# Single replacements in a minibinder against elongation factor 1-delta

The starting design was a 65-residue, three-helix minibinder whose second and third helices lay against the strands of elongation factor 1-delta. Every structure and outcome described here came from a model's prediction, not from an experiment.

Target sequence: MDIPFQNHECEYGGGEAERIKEQRLQEYAAKKAKKPALIAKSSILLDVKPWDDETDMAKLEECVRSVKVDGLLWGASKLVPVGYGIKKLQINCVVEDDKVGTDLLEEEITKFEDYVQSVDVAAFNKI

Starting design: SYLMEAKERLIEESMELAQQVPEEQAEVIYELIDRTMEMEDEEHLENYREFFRQFRDLWEEEQNG

Modelled complex:
């Protein structure tokens, strides 16, 4: 006589992905425990265009990411071909609405006159 | 509920991406996760989904290109 029909659920692996993600979320939450209420922020996608096909796009991106403003976080980016051998940098960031506006970003980025011809807002989403 | 399932799925996908990207970029994704956990309703959730898709597409295109 075995006694094995106790409700012995498959405790290993059931929701293994969920456990891992919950653990990662908990670790992140502990890191962020000092953050109070959510602040109004927006996600901004910028198109940063160089002068020509000879512009060092790695340096251009480095310049853009070197912009440090309270309330600004830089996200992912990619190079997008726009024709004639020229690529633009398409880069995401998150900003605190009260501290960082698109005008500030455009102004700071266009200061890199050796690399940056223009900056345009390609997308804007409140988060 | 559908809302809770949608939030949970977005959080799961966001956590997966956060482990692949550089630390500075992961902070952006953690901000999205925080907002998804605290969010108000379905309209804000769709904005967060759009942000996530935009971020993921940027990251994946750079890795493949």
């Amino acid at each position: 006589m075995d006694i094995p029909f106790q409700n012995h659920e498959c405790e290993y692996g059931g929701g293994e992905a969920e456990r891992i993600k919950e653990q990662r979320l908990q670790e992140y939450a502990a890191k962020k425990a000092k953050k109070p209420a959510l602040i109004a922020k927006s996600s901004i996608l910028l198109d940063v265009k160089p002068w020509d096909d000879e512009t060092d796009m790695a340096k251009l991106e480095e310049c853009v990411r070197s912009v440090k403003v309270d309330g600004l976080l830089w996200g992912a980016s990619k190079l997008v071909p726009v024709g004639y051998g020229i690529k633009k940098l398409q880069i995401n960031c998150v900003v605190e609405d009260d501290k960082v506006g698109t005008d500030l970003l455009e102004e700071e980025i266009t200061k890199f006159e050796d690399y940056v011809q223009s900056v345009d807002v390609a997308a804007f989403n409140k988060i | 509920s559908y809302l809770m399932e949608a939030k949970e799925r977005l959080i799961e996908e966001s956590m997966e991406l956060a482990q692949q990207v550089p630390e500075e970029q992961a902070e952006v994704i953690y901000e999205l996760i925080d907002r998804t956990m605290e969010m108000e309703d379905e309209e804000h959730l769709e904005n967060y989904r759009e942000f996530f898709r935009q971020f993921r597409d940027l990251w994946e295109e750079e890795q493949n290109g």

From binder helix 2, Q25 and V28 rested on target G75 and L73, E31 paired with target K41, and R35 reached the backbone of target I39 and I127. From helix 3, Y48 met target I127, F51 covered target S43, V94 and I127, and F55 and L58 lay along the target strand from G75 to K78. Each step made one replacement in the best design so far, the current lead, and was compared with it.

## Step 1: Q19D

Applied to the starting design, Q19D was predicted to benefit binding. The glutamine, in helix 1, had no stable contact, whereas the aspartate formed a salt bridge with target R24. Binder Y30 also gained a hydrogen bond to that arginine, and binder M15 and I33 settled on target Y28. The new charge probably helped draw in this part of the target. Q19D was carried forward.

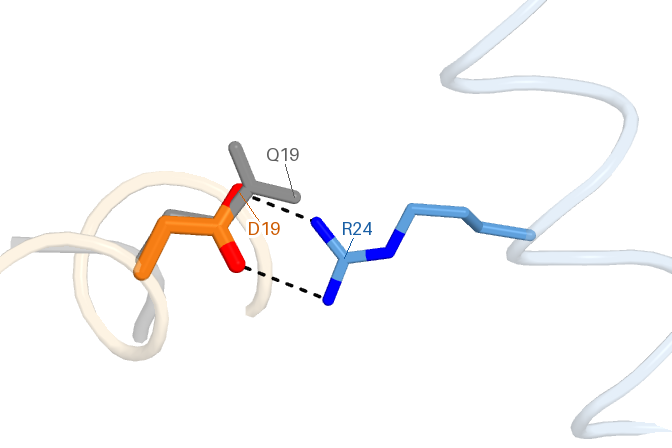
Q19D beside target R24, with the old side chain in gray, the new one in orange and the target in blue. Throughout, dashed lines are the polar contacts of just the one model drawn; the text goes by what most predictions agree on, which may be fewer bonds.

## Step 2: E62S

With E62S, the binder was expected to bind the target more readily. Glutamate and serine at this helix 3 position both only grazed target S77 and K78, so the contacts did not explain the gain. Shedding a long, charged side chain that lacked a firm partner may have helped. The replacement was kept.

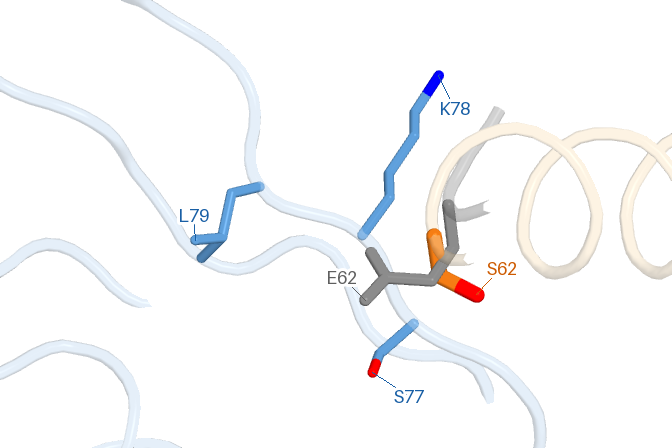
E62S near target S77, K78 and L79.

## Step 3: F51Y

For F51Y, predicted binding deteriorated sharply. The helix 3 phenylalanine had packed against target S43, V94 and I127. Tyrosine still touched target S43 and hydrogen-bonded to target N92, but left the valine and isoleucine. The polar bond was apparently a poor exchange for that hydrophobic packing, and F51 stayed.

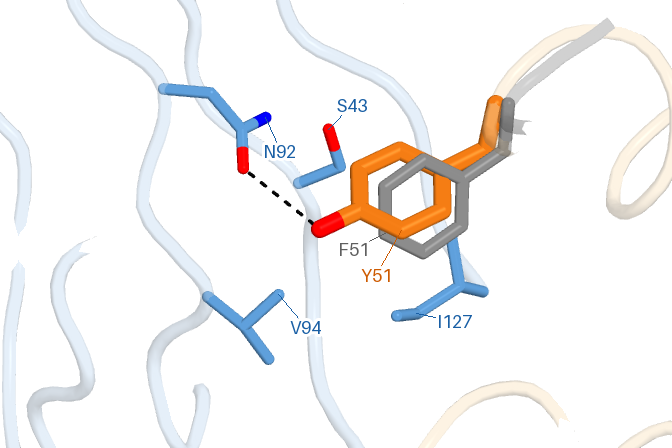
F51Y among target S43, N92, V94 and I127.

## Step 4: E31D

In the current lead, E31D was predicted to be neutral for binding. Either acid reached from helix 2 to lie against target K41 and form a salt bridge, suggesting that the extra length of glutamate was unnecessary. Binder E12 lost its contact with target K21 at no evident cost. The replacement was not kept.

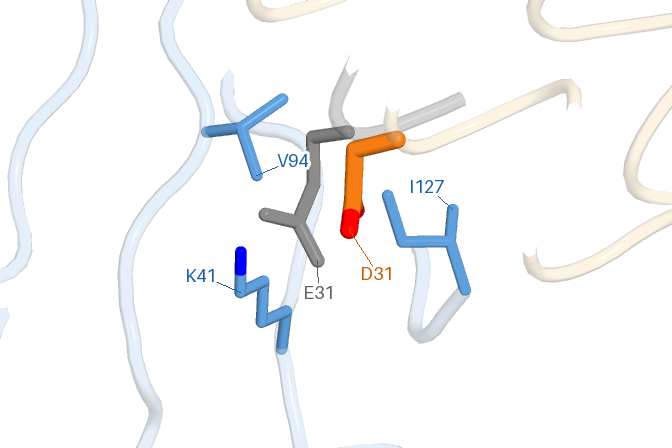
E31D with target K41, V94 and I127.

## Step 5: G65Q

Carrying G65Q, the binder was modelled as engaging the target more readily. The C-terminal glycine had made no lasting contact. Glutamine packed against target L79 and hydrogen-bonded to its backbone, plausibly fastening the binder's tail to the target strand. Although the salt bridge from binder E12 to target K21 disappeared, this variant became the current lead.

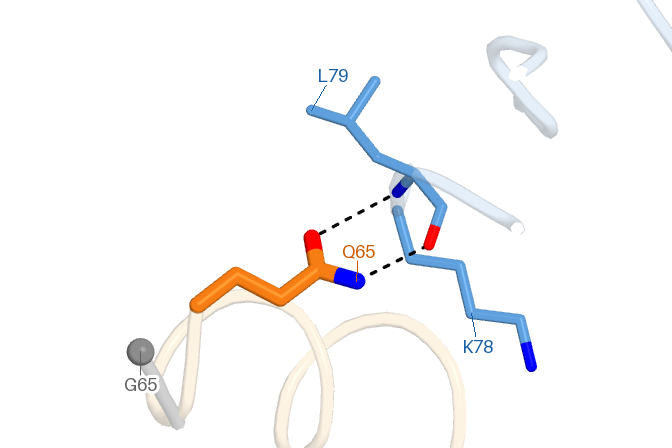
G65Q next to target K78 and L79.

## Step 6: R35L

Computed binding held steady after R35L. The helix 2 arginine had touched target L38, K41 and I127 and hydrogen-bonded to the backbone of target I39 and I127. Leucine retained only the packing against the lysine. Relief of repulsion between the positive side chains, along with a new bond from binder N47 to the backbone of target K126, may have offset the loss. R35 was retained.

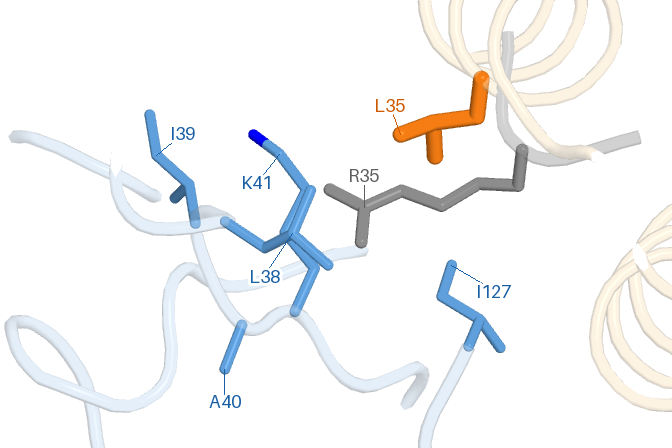
R35L with target L38, I39, A40, K41 and I127.

## Step 7: Q54Y

Q54Y was predicted to be detrimental to binding. Both side chains leaned from helix 3 onto target L45, and binder V28 gained contact with target V94, so the contacts gave no clear cause. A rigid ring may fit here less well than a flexible amide, which had hydrogen-bonded to target N92 in the starting design. The variant was set aside.

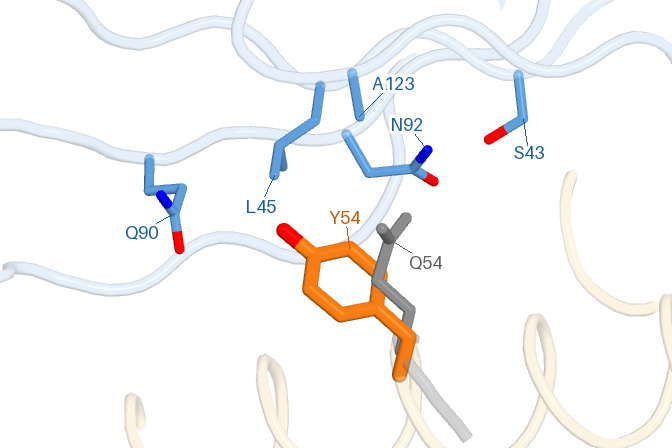
Q54Y near target S43, L45, Q90 and N92.

## Step 8: S62A

With S62A, the binder was expected to bind much as before. Alanine rested on target K78, which serine had only brushed, while binder D34 lost a salt bridge with target K32. Together with step 2, this suggested that a small, uncharged residue suited the position and that the hydroxyl mattered little. Serine remained.

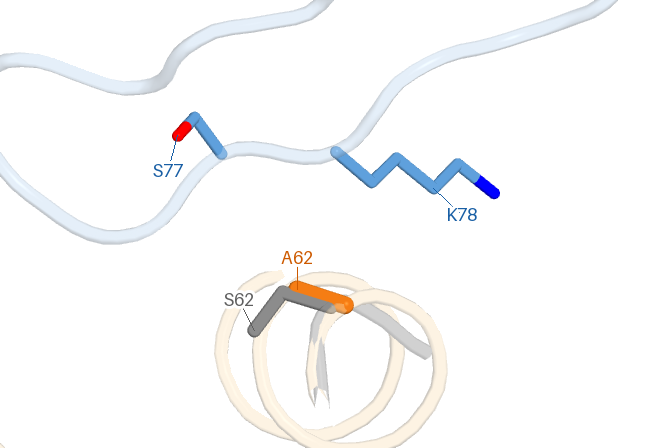
S62A beside target S77 and K78.

## Step 9: I11L

For I11L, predicted binding stayed about level. Isoleucine and leucine, hydrophobic isomers, each packed from helix 1 against target L25. Binder M15 came away from target Y28 without an apparent penalty. The current lead was unchanged.

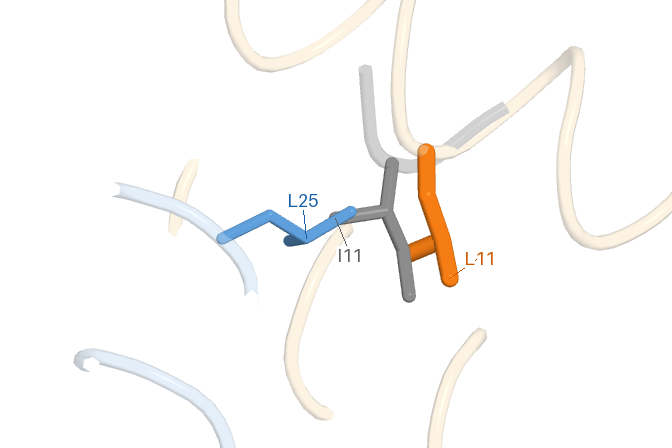
I11L next to target L25.

## Step 10: E61G

Applied to the current lead, E61G was computed to be neutral for binding. The glutamate, late in helix 3, had lain against target K78 in a salt bridge, while glycine scarcely reached it. New packing of binder Q65 on that lysine and binder L58 on target N92 may have compensated, or the charge pair may have contributed little. E61 stayed.

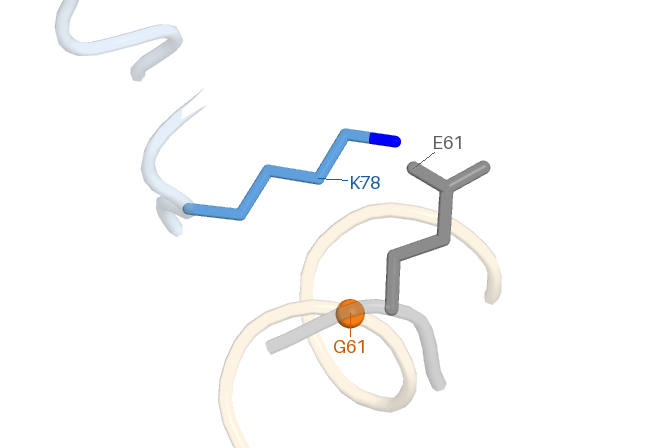
E61G beside target K78.

## Step 11: Q25Y

Bearing Q25Y, the binder was predicted to bind less readily. The helix 2 glutamine had rested on target G75 and A76. Tyrosine preserved those contacts and added packing and a hydrogen bond with target R65, but binder V28 lost touch with target G75. The larger ring may have disturbed the close approach of the helix to the strand. It was not adopted.

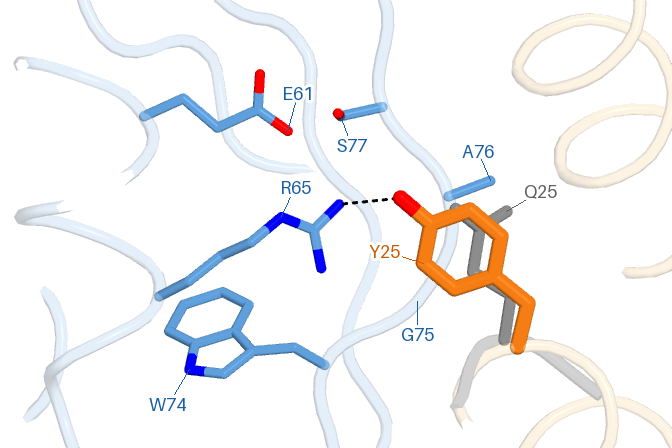
Q25Y among target R65, W74, G75 and A76.

## Step 12: I11W

Modelled binding was essentially unchanged by I11W. Unlike isoleucine, which touched target L25, tryptophan found no consistent partner, and the pose shifted. Helix 1 lost its salt bridges to target K21 and R24, while helix 2 gained packing on target R65, L73 and V94. These changes seemed to balance, and I11 was retained.

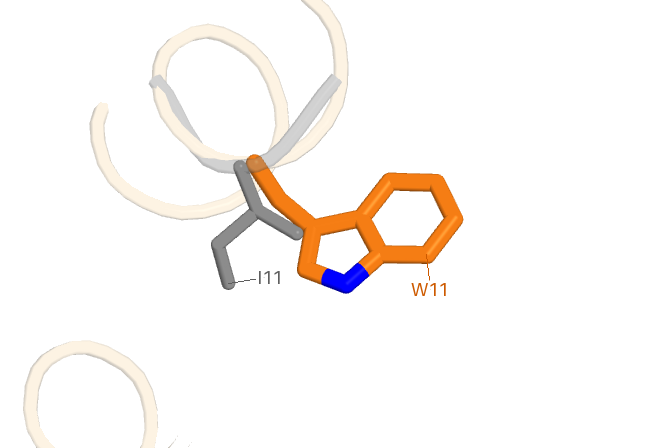
I11W, with the old binder laid onto the new pose and no target residue near enough to draw.

## Step 13: I33E

I33E was predicted to have little effect on binding. The helix 2 isoleucine had packed against target Y28, whereas the charged glutamate made no persistent contact. Helix 1 let go of target K21, L25 and Y28, and binder Q25, V28 and E31 gained packing as in step 12. This patch of the target thus appeared dispensable when helix 2 engaged more fully. The replacement was dropped.

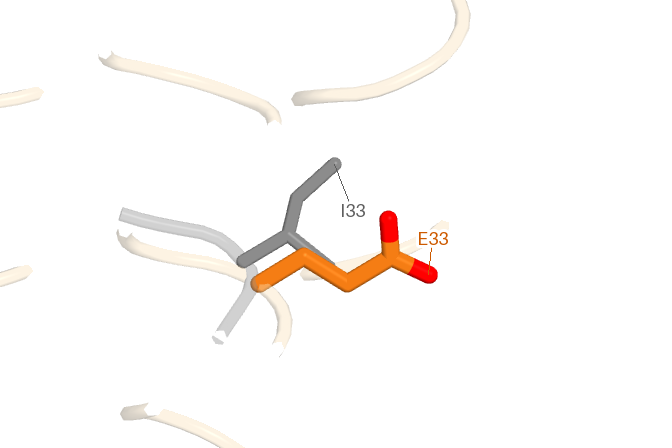
I33E, with the old binder superposed on the new pose and no target residue within drawing range.

## Step 14: F51Y

With F51Y, now in a lead containing Q65, the binder was expected to bind less readily. Tyrosine again traded target V94 and I127 for packing and a hydrogen bond with target N92, and binder V28 left target G75. The penalty was smaller than in step 3, but it supported a preference for a wholly nonpolar ring. Phenylalanine was kept.

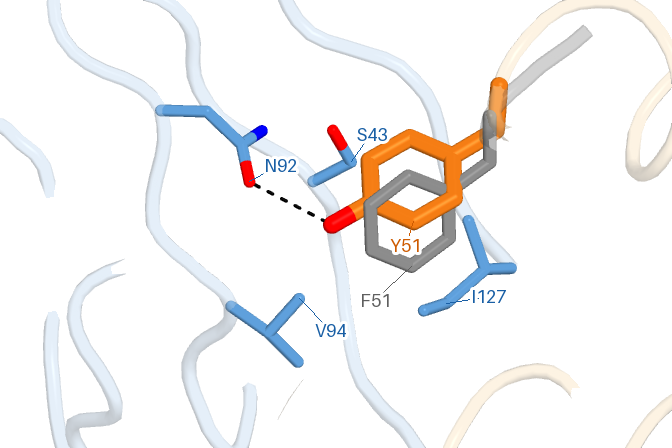
F51Y with target S43, N92, V94 and I127.

## Step 15: M37I

For M37I, computed binding held steady. Methionine had stretched from helix 2 across target Y28 and A29, while the shorter, branched isoleucine reached only the tyrosine. The alanine contact presumably added little, and the current lead stood.

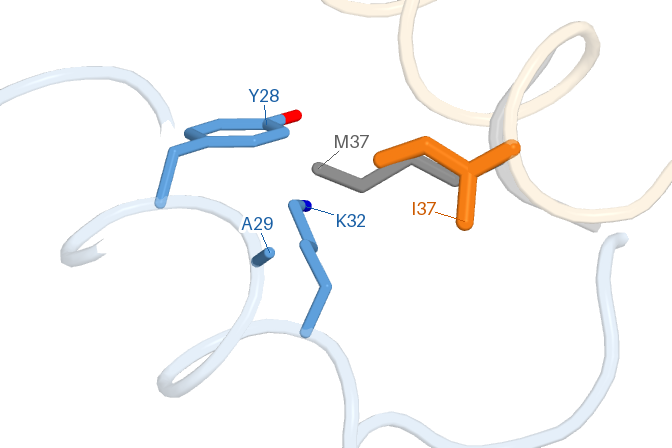
M37I near target Y28, A29 and K32.

## Step 16: E27F

In this binder, E27F was predicted to be neutral for binding. Glutamate and phenylalanine both leaned from helix 2 onto target L73, and binder E38 gained contact with target K32. A nonpolar ring brought no advantage beside the leucine, perhaps because the position lay at the rim of the interface. E27 remained.

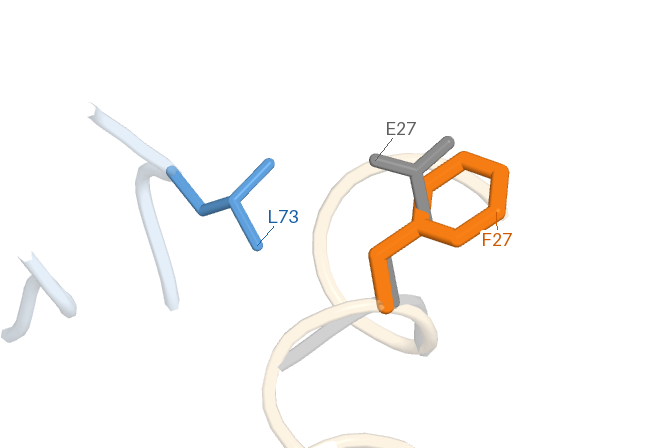
E27F beside target L73.

## Step 17: Y48I

With Y48I, the binder was modelled as binding more readily. Both residues packed from helix 3 against target I127, but the smaller, aliphatic isoleucine may have allowed a closer fit. Helix 2 gained packing on target R65, L73 and V94 as helix 1 withdrew from target K21, L25 and Y28. The same exchange had accompanied a neutral result in step 13, so it could not alone explain the gain. Y48I was carried forward.

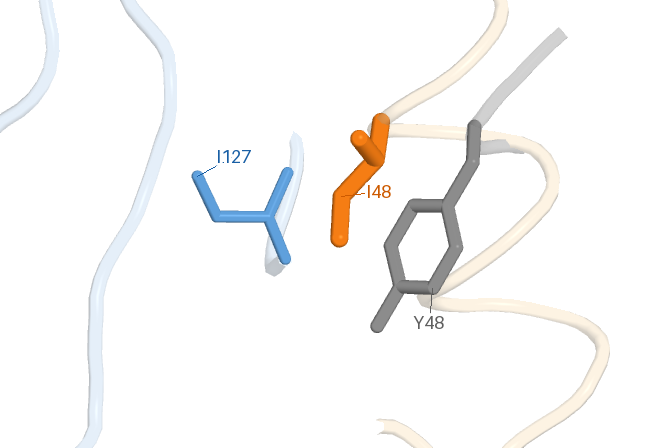
Y48I next to target I127.

## Step 18: V28Y

After V28Y, predicted binding deteriorated greatly. The helix 2 valine had sat on target L73 and V94. Tyrosine spread further, onto target W74, G75, N92 and C93, hydrogen-bonding to the asparagine and the cysteine backbone. Some helix 1 contacts returned, but binder Q25, E31 and L32 lost their packing on target R65, L73 and V94, respectively. The bulky ring probably wedged its own helix away from the strands. V28 was retained.

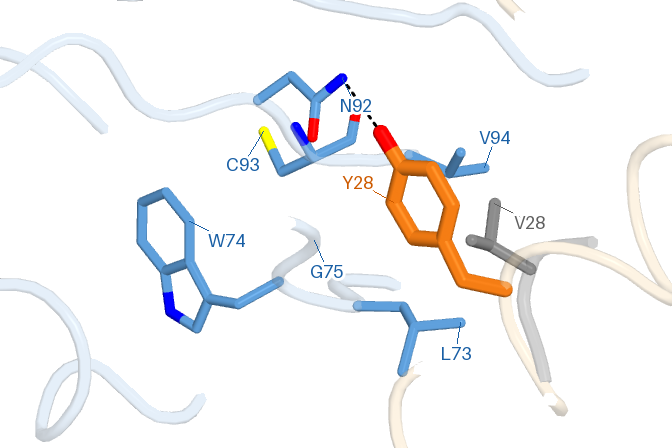
V28Y among target L73, W74, G75, N92, C93 and V94, with the old binder laid onto the new pose.

## Step 19: R35N

R35N was predicted to be detrimental to binding. The shorter asparagine still touched target L38 but lacked arginine's packing on target K41 and its bonds to the backbone of target I39 and I127. Binder E40 also lost a salt bridge with target K35. Leucine had given up the same backbone bonds harmlessly in an earlier lead, so poorer nonpolar packing or the changed background may explain the difference. Arginine stayed.

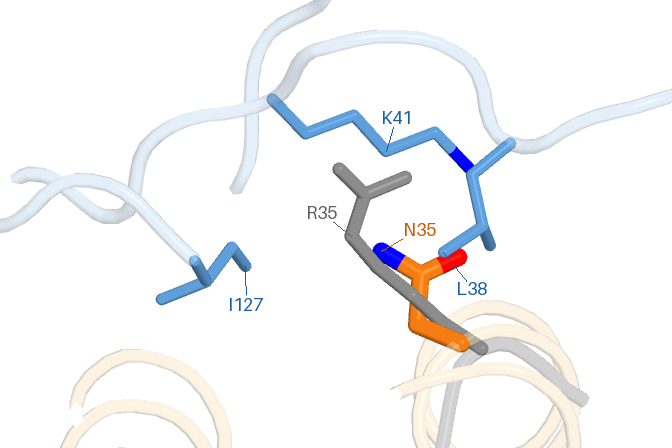
R35N with target L38, K41 and I127.

## The design combining Q19D, Y48I, E62S and G65Q

The best design overall was the lead from step 17. It was predicted to bind far better than the start, and its interface was modelled with confidence.

Final design: SYLMEAKERLIEESMELADQVPEEQAEVIYELIDRTMEMEDEEHLENIREFFRQFRDLWEESQNQ

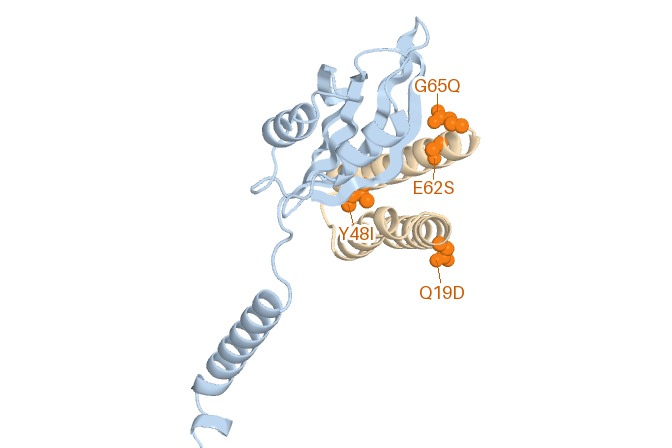
The final complex, with the target in pale blue, the binder in pale orange and side chains that differ from the start as orange spheres.

## What the predictions favored

Binder helices 2 and 3 carried the interface, centered on target L73, V94 and I127 and extended by binder F55 and L58, which were never varied. In the binder, the predictions favored a compact hydrophobic residue at 28, isoleucine over tyrosine at 48, and phenylalanine at 51. Around these, they favored a small, uncharged residue at 62 and a glutamine at 65 reaching the target backbone. Either acid served at 31, and position 35 accepted arginine or leucine but fared worse with asparagine.

Aspartate at 19 helped when introduced, although its salt bridge was absent from the final interface. Positions 11, 27, 33, 37 and 61 tolerated the replacements tried. The clearest thing to avoid was tyrosine facing the target strands, at 25 and 54 and especially at 28 and 51, where even new hydrogen bonds came with weaker predicted binding.